How does a small helical protein hold a surface where alanines and other nonpolar side chains lie among arginines and acids? Nonpolar groups gain from being covered, while charged groups give up water reluctantly unless offered a partner. That is the problem posed by this site on a bacterial phosphodiesterase. Every structure here is computed, and every outcome is a judgment of a modelled interface, with nothing measured.

The target sequence: METVRVFAAQPAAEALVLAHRGLWRERAHGNTPAALEAALVAGFGVETDVRDCRGELVISHDMPTGREQRFEDFLDCYVATGSTAPLAINVKADGLAAPIRAALDSHGIDDFFCFDMSVPDARGYAALGMRFFARLSELEPRSPLADRADGIWLDAFEGTWFDAALIREWLDRGRDVCVVSPELHGRPHEPLWALVRGCLSPPGGVAGRLMLCTDLPEEFVGVNA

The starting binder, a 63-residue minibinder: MIFKDDREYDMYMYKINSRFVKFYLDKYENSDDSEDKKYYYEMYEEHKYFRDKYEDKALNYKP

Folding the sequences together gives this model.
């Protein structure tokens, strides 16, 4: 029985939208199995948080209590929805490269990236050929990882410190760029969304993809948002 | 917006949680490992709670 419902982002933006902790209307429901599945069914990519708990990979931003969804159960859901949208995997603990790779490989999932690893831990991702993004922010505008990463996690904790030229520079070098929407840090989204929408799709060839990670994926893609 | 009103959202959440109820109950019934069975049963119970909650919200919707 077909359960997948596809939502197309036709009038709003050329950026790929990643639903921060899934698709939810109450913040407490972020990272739940239903919120993550809802995002995939709606046609969004997903950003979620991964830790280990008692030898298992689990979905959790904070220290696990033992009731969290197993990462592999989430990946089963991803495959079952038929989604090919990007997965942004926020890695919250050291030493998870091998088990994350194994889980993704066993599910045949290729469009993913890991981010937020410590520099020492990121070496394991590079060694395994894992796709990972390097974080840039106004507090860390340069990163020794950026030239080796498959993309940039472009963050702004206190205020937007970058412009369209910076985004385009990385995209033209063939690197993906995921911009963090300001409401994740309690700031209004409208100026940043205007900047993101003003970044046209890169030319064909080796150009990278532009992404937006947001709490408000429906509003970003919707005409009436 | 993907959903027209709160009822449409509540019905969607009801359907998703209903699928997870079936998924985890099946896992529970087909597992022999005691730690896995405990995990699957707890996930089944959580999704059963939300399934019933969203069903009730959808049935009591006031436009």
């Amino acid at each position: 029985m077909e359960t997948v419902r596809v939502f197309a982002a036709q009038p709003a933006a050329e950026a790929l939208v990643l639903a921060h902790r899934g698709l939810w209307r109450e913040r407490a429901h972020g990272n739940t199995p239903a919120a993550l599945e809802a995002a995939l069914v709606a046609g969004f990519g997903v950003e979620t948080d991964v830790r280990d708990c008692r030898g298992e990979l689990v979905i959790s931003h904070d220290m696990p209590t033992g009731r969290e969804q197993r990462f592999e159960d989430f990946l089963d859901c991803y495959v079952a929805t038929g989604s090919t949208a990007p997965l942004a995997i926020n890695v919250k603990a050291d030493g998870l490269a091998a088990p994350i790779r194994a889980a993704l490989d066993s599910h045949g999932i290729d469009d993913f990236f890991c981010f937020d690893m410590s520099v020492p831990d990121a070496r394991g991702y590079a060694a395994l050929g894992m796709r990972f993004f390097a974080r840039l922010s106004e507090l860390e505008p340069r990163s020794p990882l950026a030239d080796r990463a498959d993309g940039i996690w472009l963050d702004a904790f206190e205020g937007t410190w970058f412009d369209a030229a910076l985004i385009r520079e990385w995209l033209d070098r063939g690197r993906d760029v995921c911009v963090v929407s300001p409401e994740l840090h309690g700031r209004p989204h409208e100026p940043l969304w205007a900047l993101v929408r003003g970044c046209l799709s890169p030319p064909g060839g080796v150009a990278g993809r532009l992404m937006l990670c947001t709490d408000l994926p429906e509003e970003f893609v919707g005409v009436n948002a | 917006m993907i959903f027209k009103d709160d009822r449409e959202y509540d019905m969607y959440m009801y359907k998703i949680n209903s699928r997870f109820v079936k998924f985890y109950l099946d896992k529970y019934e087909n597992s022999d490992d005691s730690e896995d069975k405990k995990y699957y049963y707890e996930m089944y119970e959580e999704h059963k709670y939300f399934r019933d909650k969203y069903e009730d919200k959808a049935l009591n919707y006031k436009p």

The binder's first helix lies along target Ala34, Glu37, Ala38 and Val41, and its second reaches target His29, Gln69 and Arg70. Each mutant is made from, and compared with, the best design so far, called the incumbent. Changes are always in the binder.

F50L is predicted to be harmless, though no improvement. Phe50, in the second helix, only grazes target His29, and leucine finds no lasting contact, so there seems little to lose at this stage. The starting design remains the incumbent.

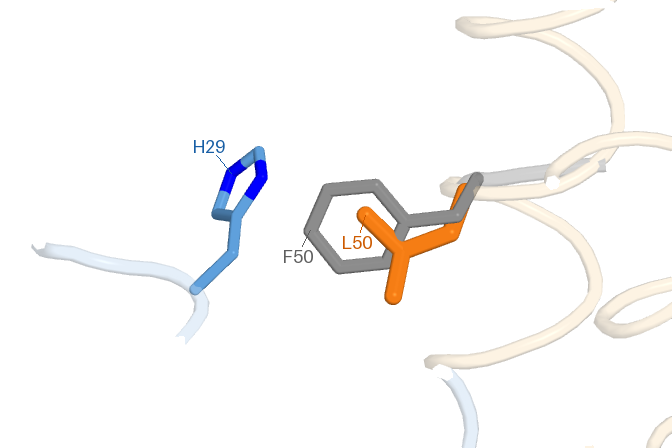
F50L beside target His29, with the old side chain gray, the new one orange and target residues blue. Here and below, any dashes link polar atoms that lie close in one sampled model; the text counts only contacts that most of the models share.

I16F with D36W is expected to hurt. In the incumbent, Ile16 rests on target Ala34, Glu37 and Ala38, and Asp36 forms a salt bridge with target Arg70. The mutant cannot be placed reliably and is dropped. A ring may crowd the first site, and tryptophan removes the charge from the second, but either could be responsible.

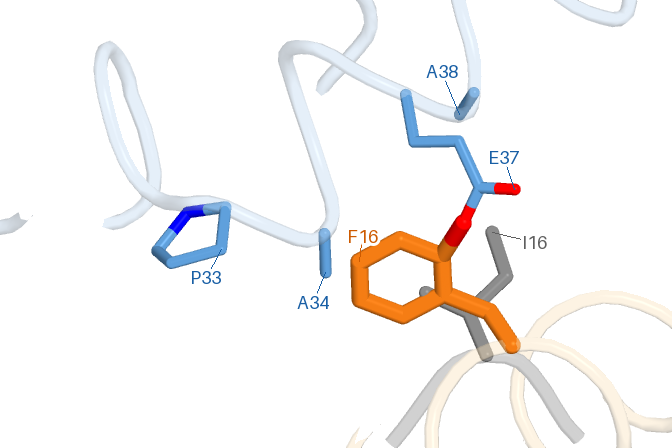
I16F with target Pro33, Ala34, Glu37 and Ala38.

D36S alone is a predicted loss, again leaving the binder's position uncertain. Serine is small, so crowding is an unlikely cause. The simpler inference is that target Arg70 needs the carboxylate of Asp36, which stays.

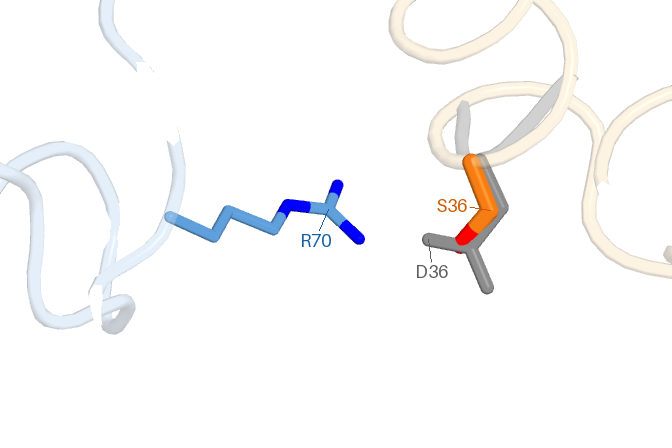
D36S near target Arg70, with the mutant laid onto the incumbent's pose.

F23H is expected to enhance affinity greatly, and it makes the new incumbent. Neither side chain at this first-helix position touches the target steadily. Elsewhere, binder Tyr39 settles against target Gln69 and binder Glu42 against target Arg67, while binder Tyr24 loses its hydrogen bond to target Asp73. The helices may sit a little differently, but these contacts do not clearly explain so large an effect.

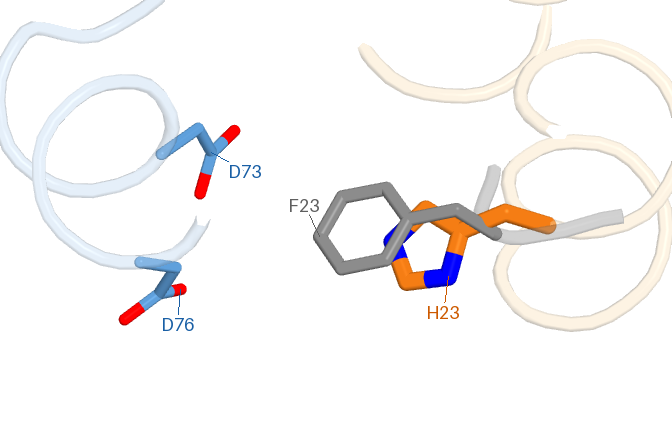
F23H near target Asp73 and Asp76.

Combining R19N and D36Q is predicted to be very harmful. The changes neutralize the binder's side of two salt bridges, Arg19 to target Glu37 and Asp36 to target Arg70, and no dependable pose emerges. Amides can hydrogen-bond but cannot balance a charge, which may be the trouble. Neither change is kept.

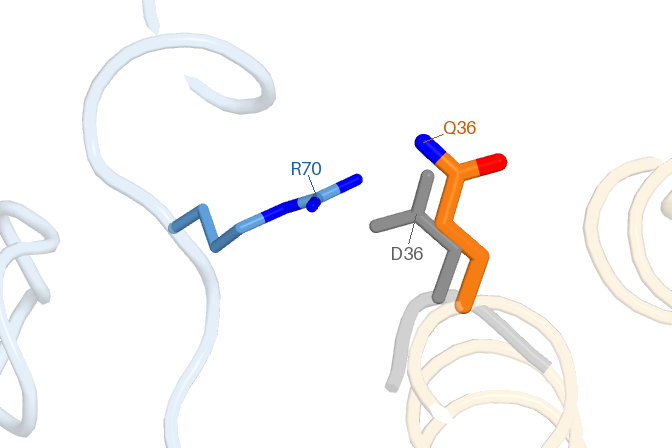
D36Q beside target Arg70.

Pairing D36Q with F50Q brings a large predicted loss, with no trustworthy placement either. In this incumbent Phe50 lies against target His29 and Thr32, so the mutant gives up a ring in the interface as well as the acid facing target Arg70. The blame cannot be divided, although the result agrees with D36S. The incumbent stands.

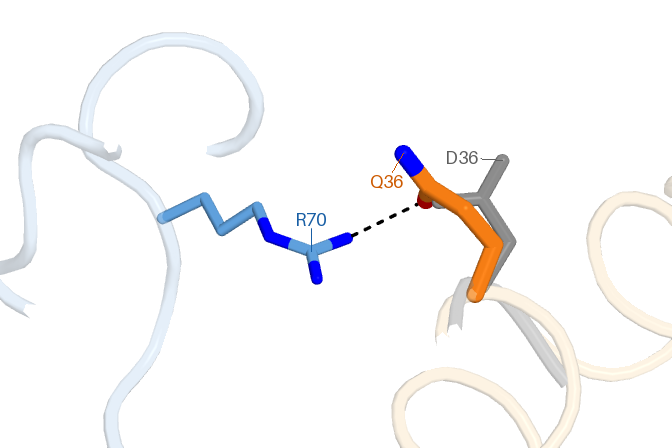
The D36Q change and target Arg70.

V21A is expected to reduce affinity and is not adopted. Position 21, in the first helix, makes no steady target contact with either side chain. Yet binder Phe20 leaves target Cys77 and binder Phe50 leaves target Thr32, though binder Tyr54 gains packing on target His29. Valine may support the interface indirectly, by bracing the binder's own fold.

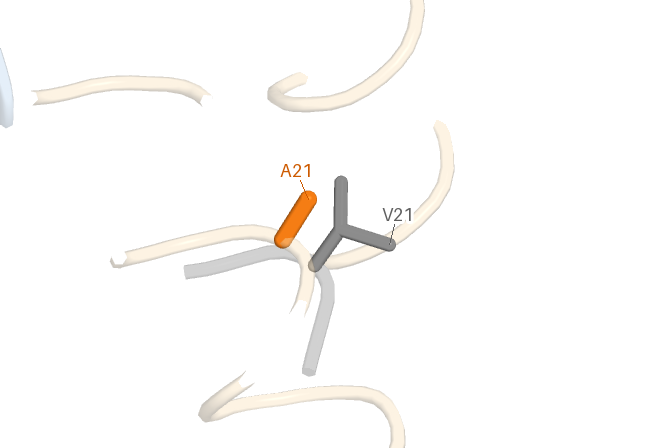
V21A, with no target residue close enough to be drawn.

Together, I2V, Y12I and R19Y are expected to hurt. In the binder's opening loop, Val2 keeps target Phe44 but loses Ala42. Ile12 keeps target Val41 but loses Ala38, and Tyr19 trades the salt bridge with target Glu37 for packing on target Glu2 and Thr3. The whole binder shifts, pulling its Ile16 off target Ala34 and Ala38 and its Phe20 off target Pro33. New contacts elsewhere apparently do not compensate, and the mutant is set aside.

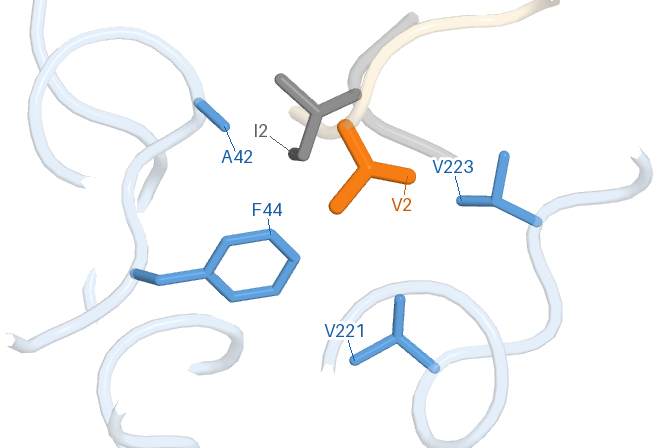
I2V with target Ala42, Phe44, Val221 and Val223, the old binder laid onto the new pose.

For F3D, the prediction is a large loss. Phe3, in the same loop, covers target Leu23, whereas the aspartate mutant has no reliable pose. Putting a charge against leucine would cost hydration and return little, so this loop residue probably serves as a hydrophobic anchor. Phe3 is retained.

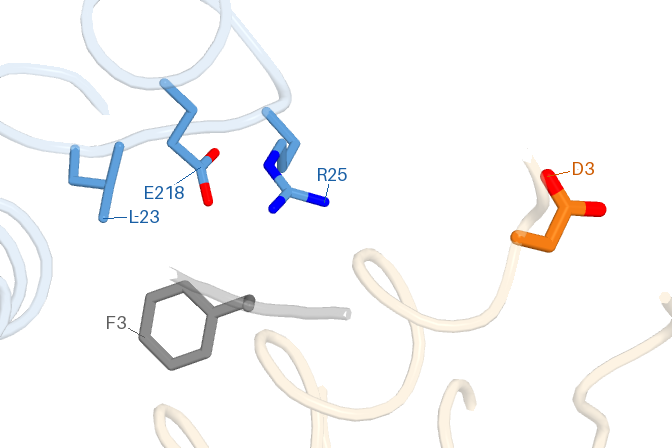
F3D near target Leu23, Arg25 and Glu218, with the mutant laid onto the incumbent's pose.

The mutant carrying D6E, N17S and Y39Q is predicted to be harmful. Glu6 preserves the salt bridge to target Arg25, and Ser17, like the asparagine, just brushes target Ala34. The conspicuous difference is at binder Tyr39, which packs against target Gln69, Arg70 and Asp73 and hydrogen-bonds to Asp73 and the Arg70 backbone. Glutamine merely skims target Arg54 and Gly66, and the bridge from binder Asp36 disappears too. Losing tyrosine is the likeliest cause, though it is not tested alone. All three changes are discarded.

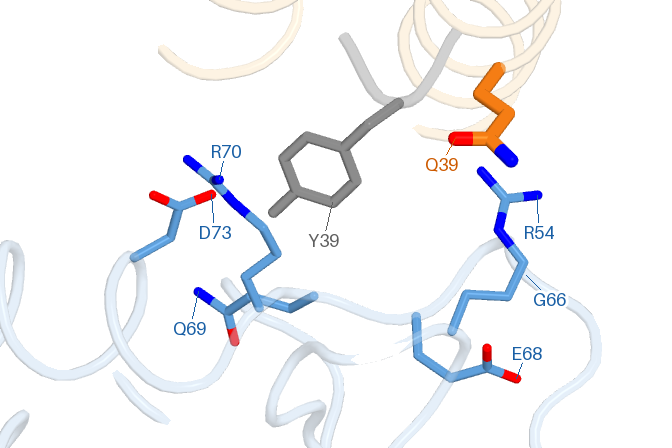
Y39Q among target Arg54, Gly66, Glu68, Gln69, Arg70 and Asp73.

E42Q, M43N and F50T together are expected to reduce affinity sharply. The original second-helix residues supply a salt bridge to target Arg67, packing on target Gln69, and cover for target His29 and Thr32, respectively. With neutral polar side chains at all three, the model finds no convincing arrangement. Their separate costs are unknown, and the incumbent is unchanged.

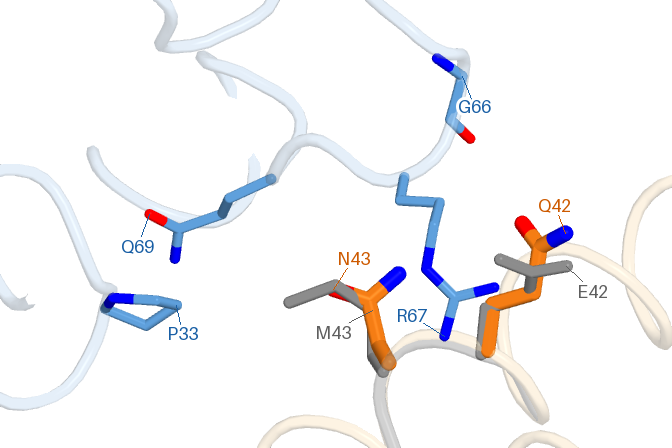
E42Q and M43N near target Pro33, Gly66, Arg67 and Gln69, with the mutant laid onto the incumbent's pose.

Y9F with E42D yields a large predicted gain, and both are carried forward. In the first helix, Phe9 lies on target Leu23, Trp24 and Arg25 as tyrosine did, without the hydrogen bond to the Leu23 backbone. Asp42 keeps glutamate's packing and salt bridge with target Arg67. Binder Met1 gains a backbone hydrogen bond with target Ala42, while binder Ile2 loses its packing. The hydroxyl seems dispensable and the shorter acid sufficient, but the contacts leave the size of the gain unexplained.

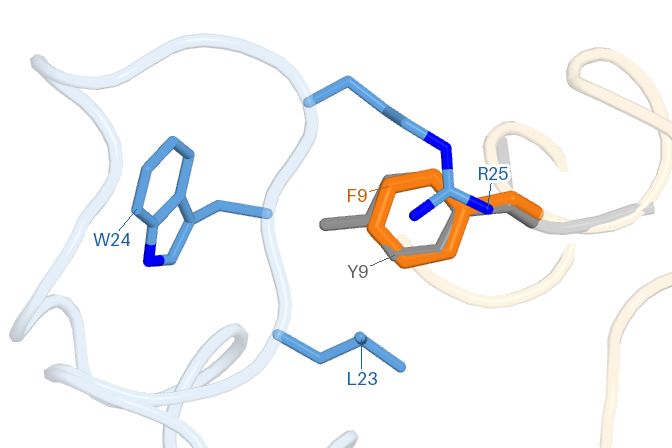
Y9F against target Leu23, Trp24 and Arg25.

H47F plus K53R is expected to hurt. Both sit in the second helix, where Phe47 meets target Pro33 much as histidine does. Arg53 keeps lysine's salt bridge with target Glu26 but no longer lies on target His29. That lost packing may matter, even though binder Tyr24 regains its bond to target Asp73. The pair is not kept.

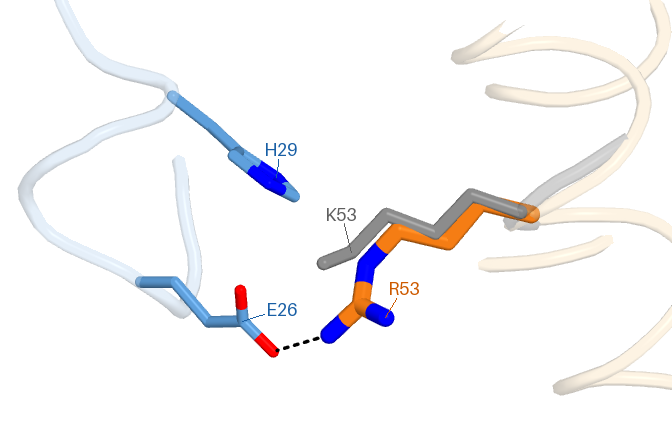
K53R beside target Glu26 and His29.

D10Y and K53F are jointly predicted to be helpful, and the mutant becomes the incumbent. Asp10, in the first helix, has no stable target contact, whereas tyrosine reaches target Arg25. Phe53 keeps the packing on target His29 while giving up the salt bridge to target Glu26, which binder Lys57 loses as well. Read alongside K53R, this suggests that covering His29 matters more than pairing with Glu26, although Tyr10 could account for the gain.

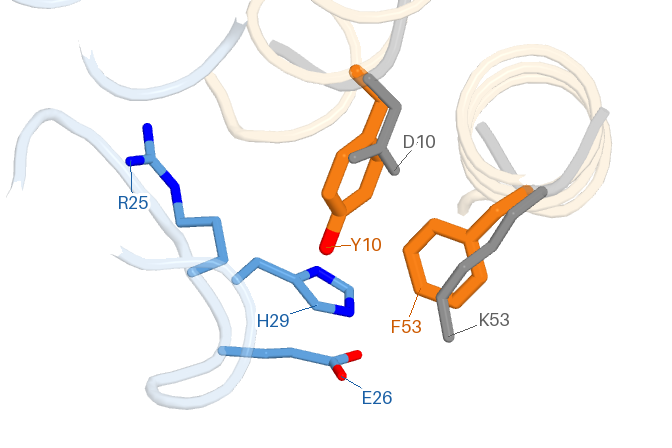
K53F and D10Y with target Arg25, Glu26 and His29.

R19S, Y24K and F53Y are predicted to be harmless as a set, with no net gain, so the incumbent stays. Ser19 abandons the salt bridge to target Glu37, while Lys24 forms one with target Asp73, which tyrosine scarcely reached. Tyr53 still covers target His29, but binder Tyr54 loses its hydrogen bond there. The effects may cancel; in any case, Arg19 is not indispensable in this setting.

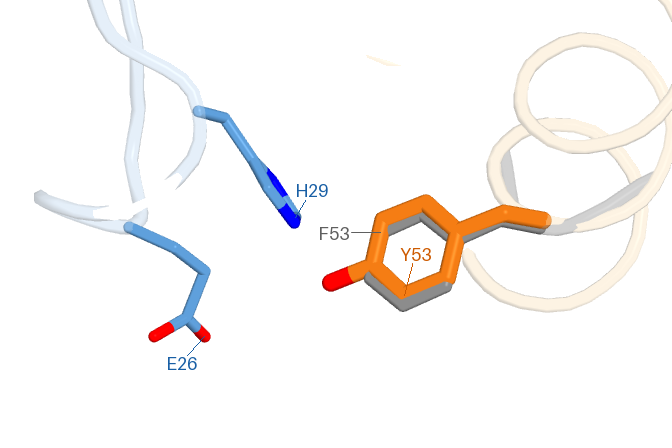
F53Y beside target Glu26 and His29.

Y12L, I16L and E46D together are expected to enhance affinity, and all are kept. Leu12 still covers target Ala38 and Val41, and Leu16 still rests on target Ala34, Glu37 and Ala38. In the second helix, Asp46 forms a salt bridge with target Arg67, which glutamate only brushed. Binder Met13 and Phe20 add packing on target Ala35 and Ala34, respectively, and binder Asp42 adds a backbone hydrogen bond to target Arg67, while binder Ile2 leaves target Phe44. Both a snugger first helix and the extra charge pair could contribute.

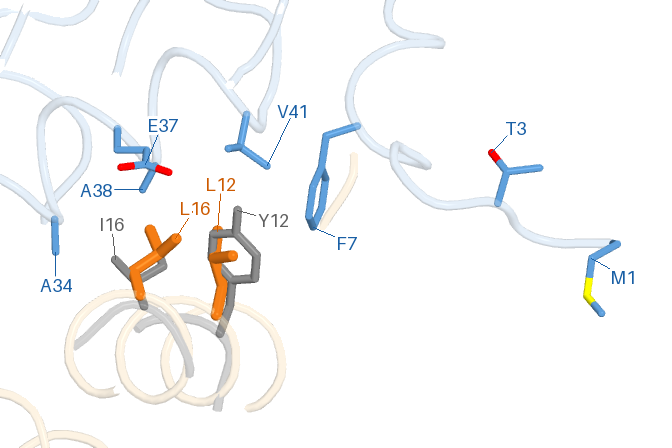
I16L and Y12L among target Met1, Thr3, Phe7, Ala34, Glu37, Ala38 and Val41.

This mutant is the best overall, with a confidently modelled interface and a large predicted gain over the start. It carries Y9F, D10Y, Y12L, I16L, F23H, E42D, E46D and K53F.

Its sequence: MIFKDDREFYMLMYKLNSRFVKHYLDKYENSDDSEDKKYYYDMYEDHKYFRDFYEDKALNYKP

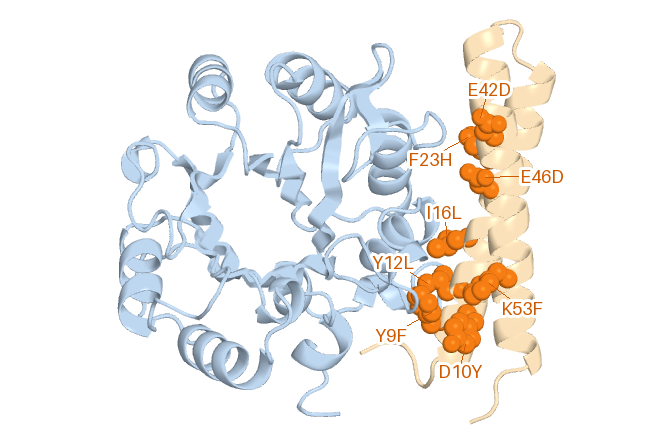
The final complex, with the target pale blue, the binder pale orange and the side chains that differ from the start as orange spheres.

For this target, the predictions favor nonpolar side chains at binder positions 12, 13, 16 and 20, over the target stretch from Pro33 to Val41, with leucine suiting 12 and 16. They favor rings at binder positions 3 and 9 against target Leu23, and at 50 and 53 around target His29, with Tyr39 providing both packing and hydrogen bonds by target Arg70 and Asp73. The target's arginines are best met by binder acids: Asp36 for Arg70, Asp42 and Asp46 for Arg67, and Asp6 for Arg25. Salt bridges to target Glu26 and Glu37 look more negotiable.

The predictions argue most directly against removing the charge at binder position 36, placing an acid at 3, or trimming Val21. Evidence from combined changes also discourages replacing Tyr39 or making positions 42, 43 and 50 all neutral and polar. Binder positions without steady target contacts deserve attention too, since histidine at 23 is strongly favored over phenylalanine.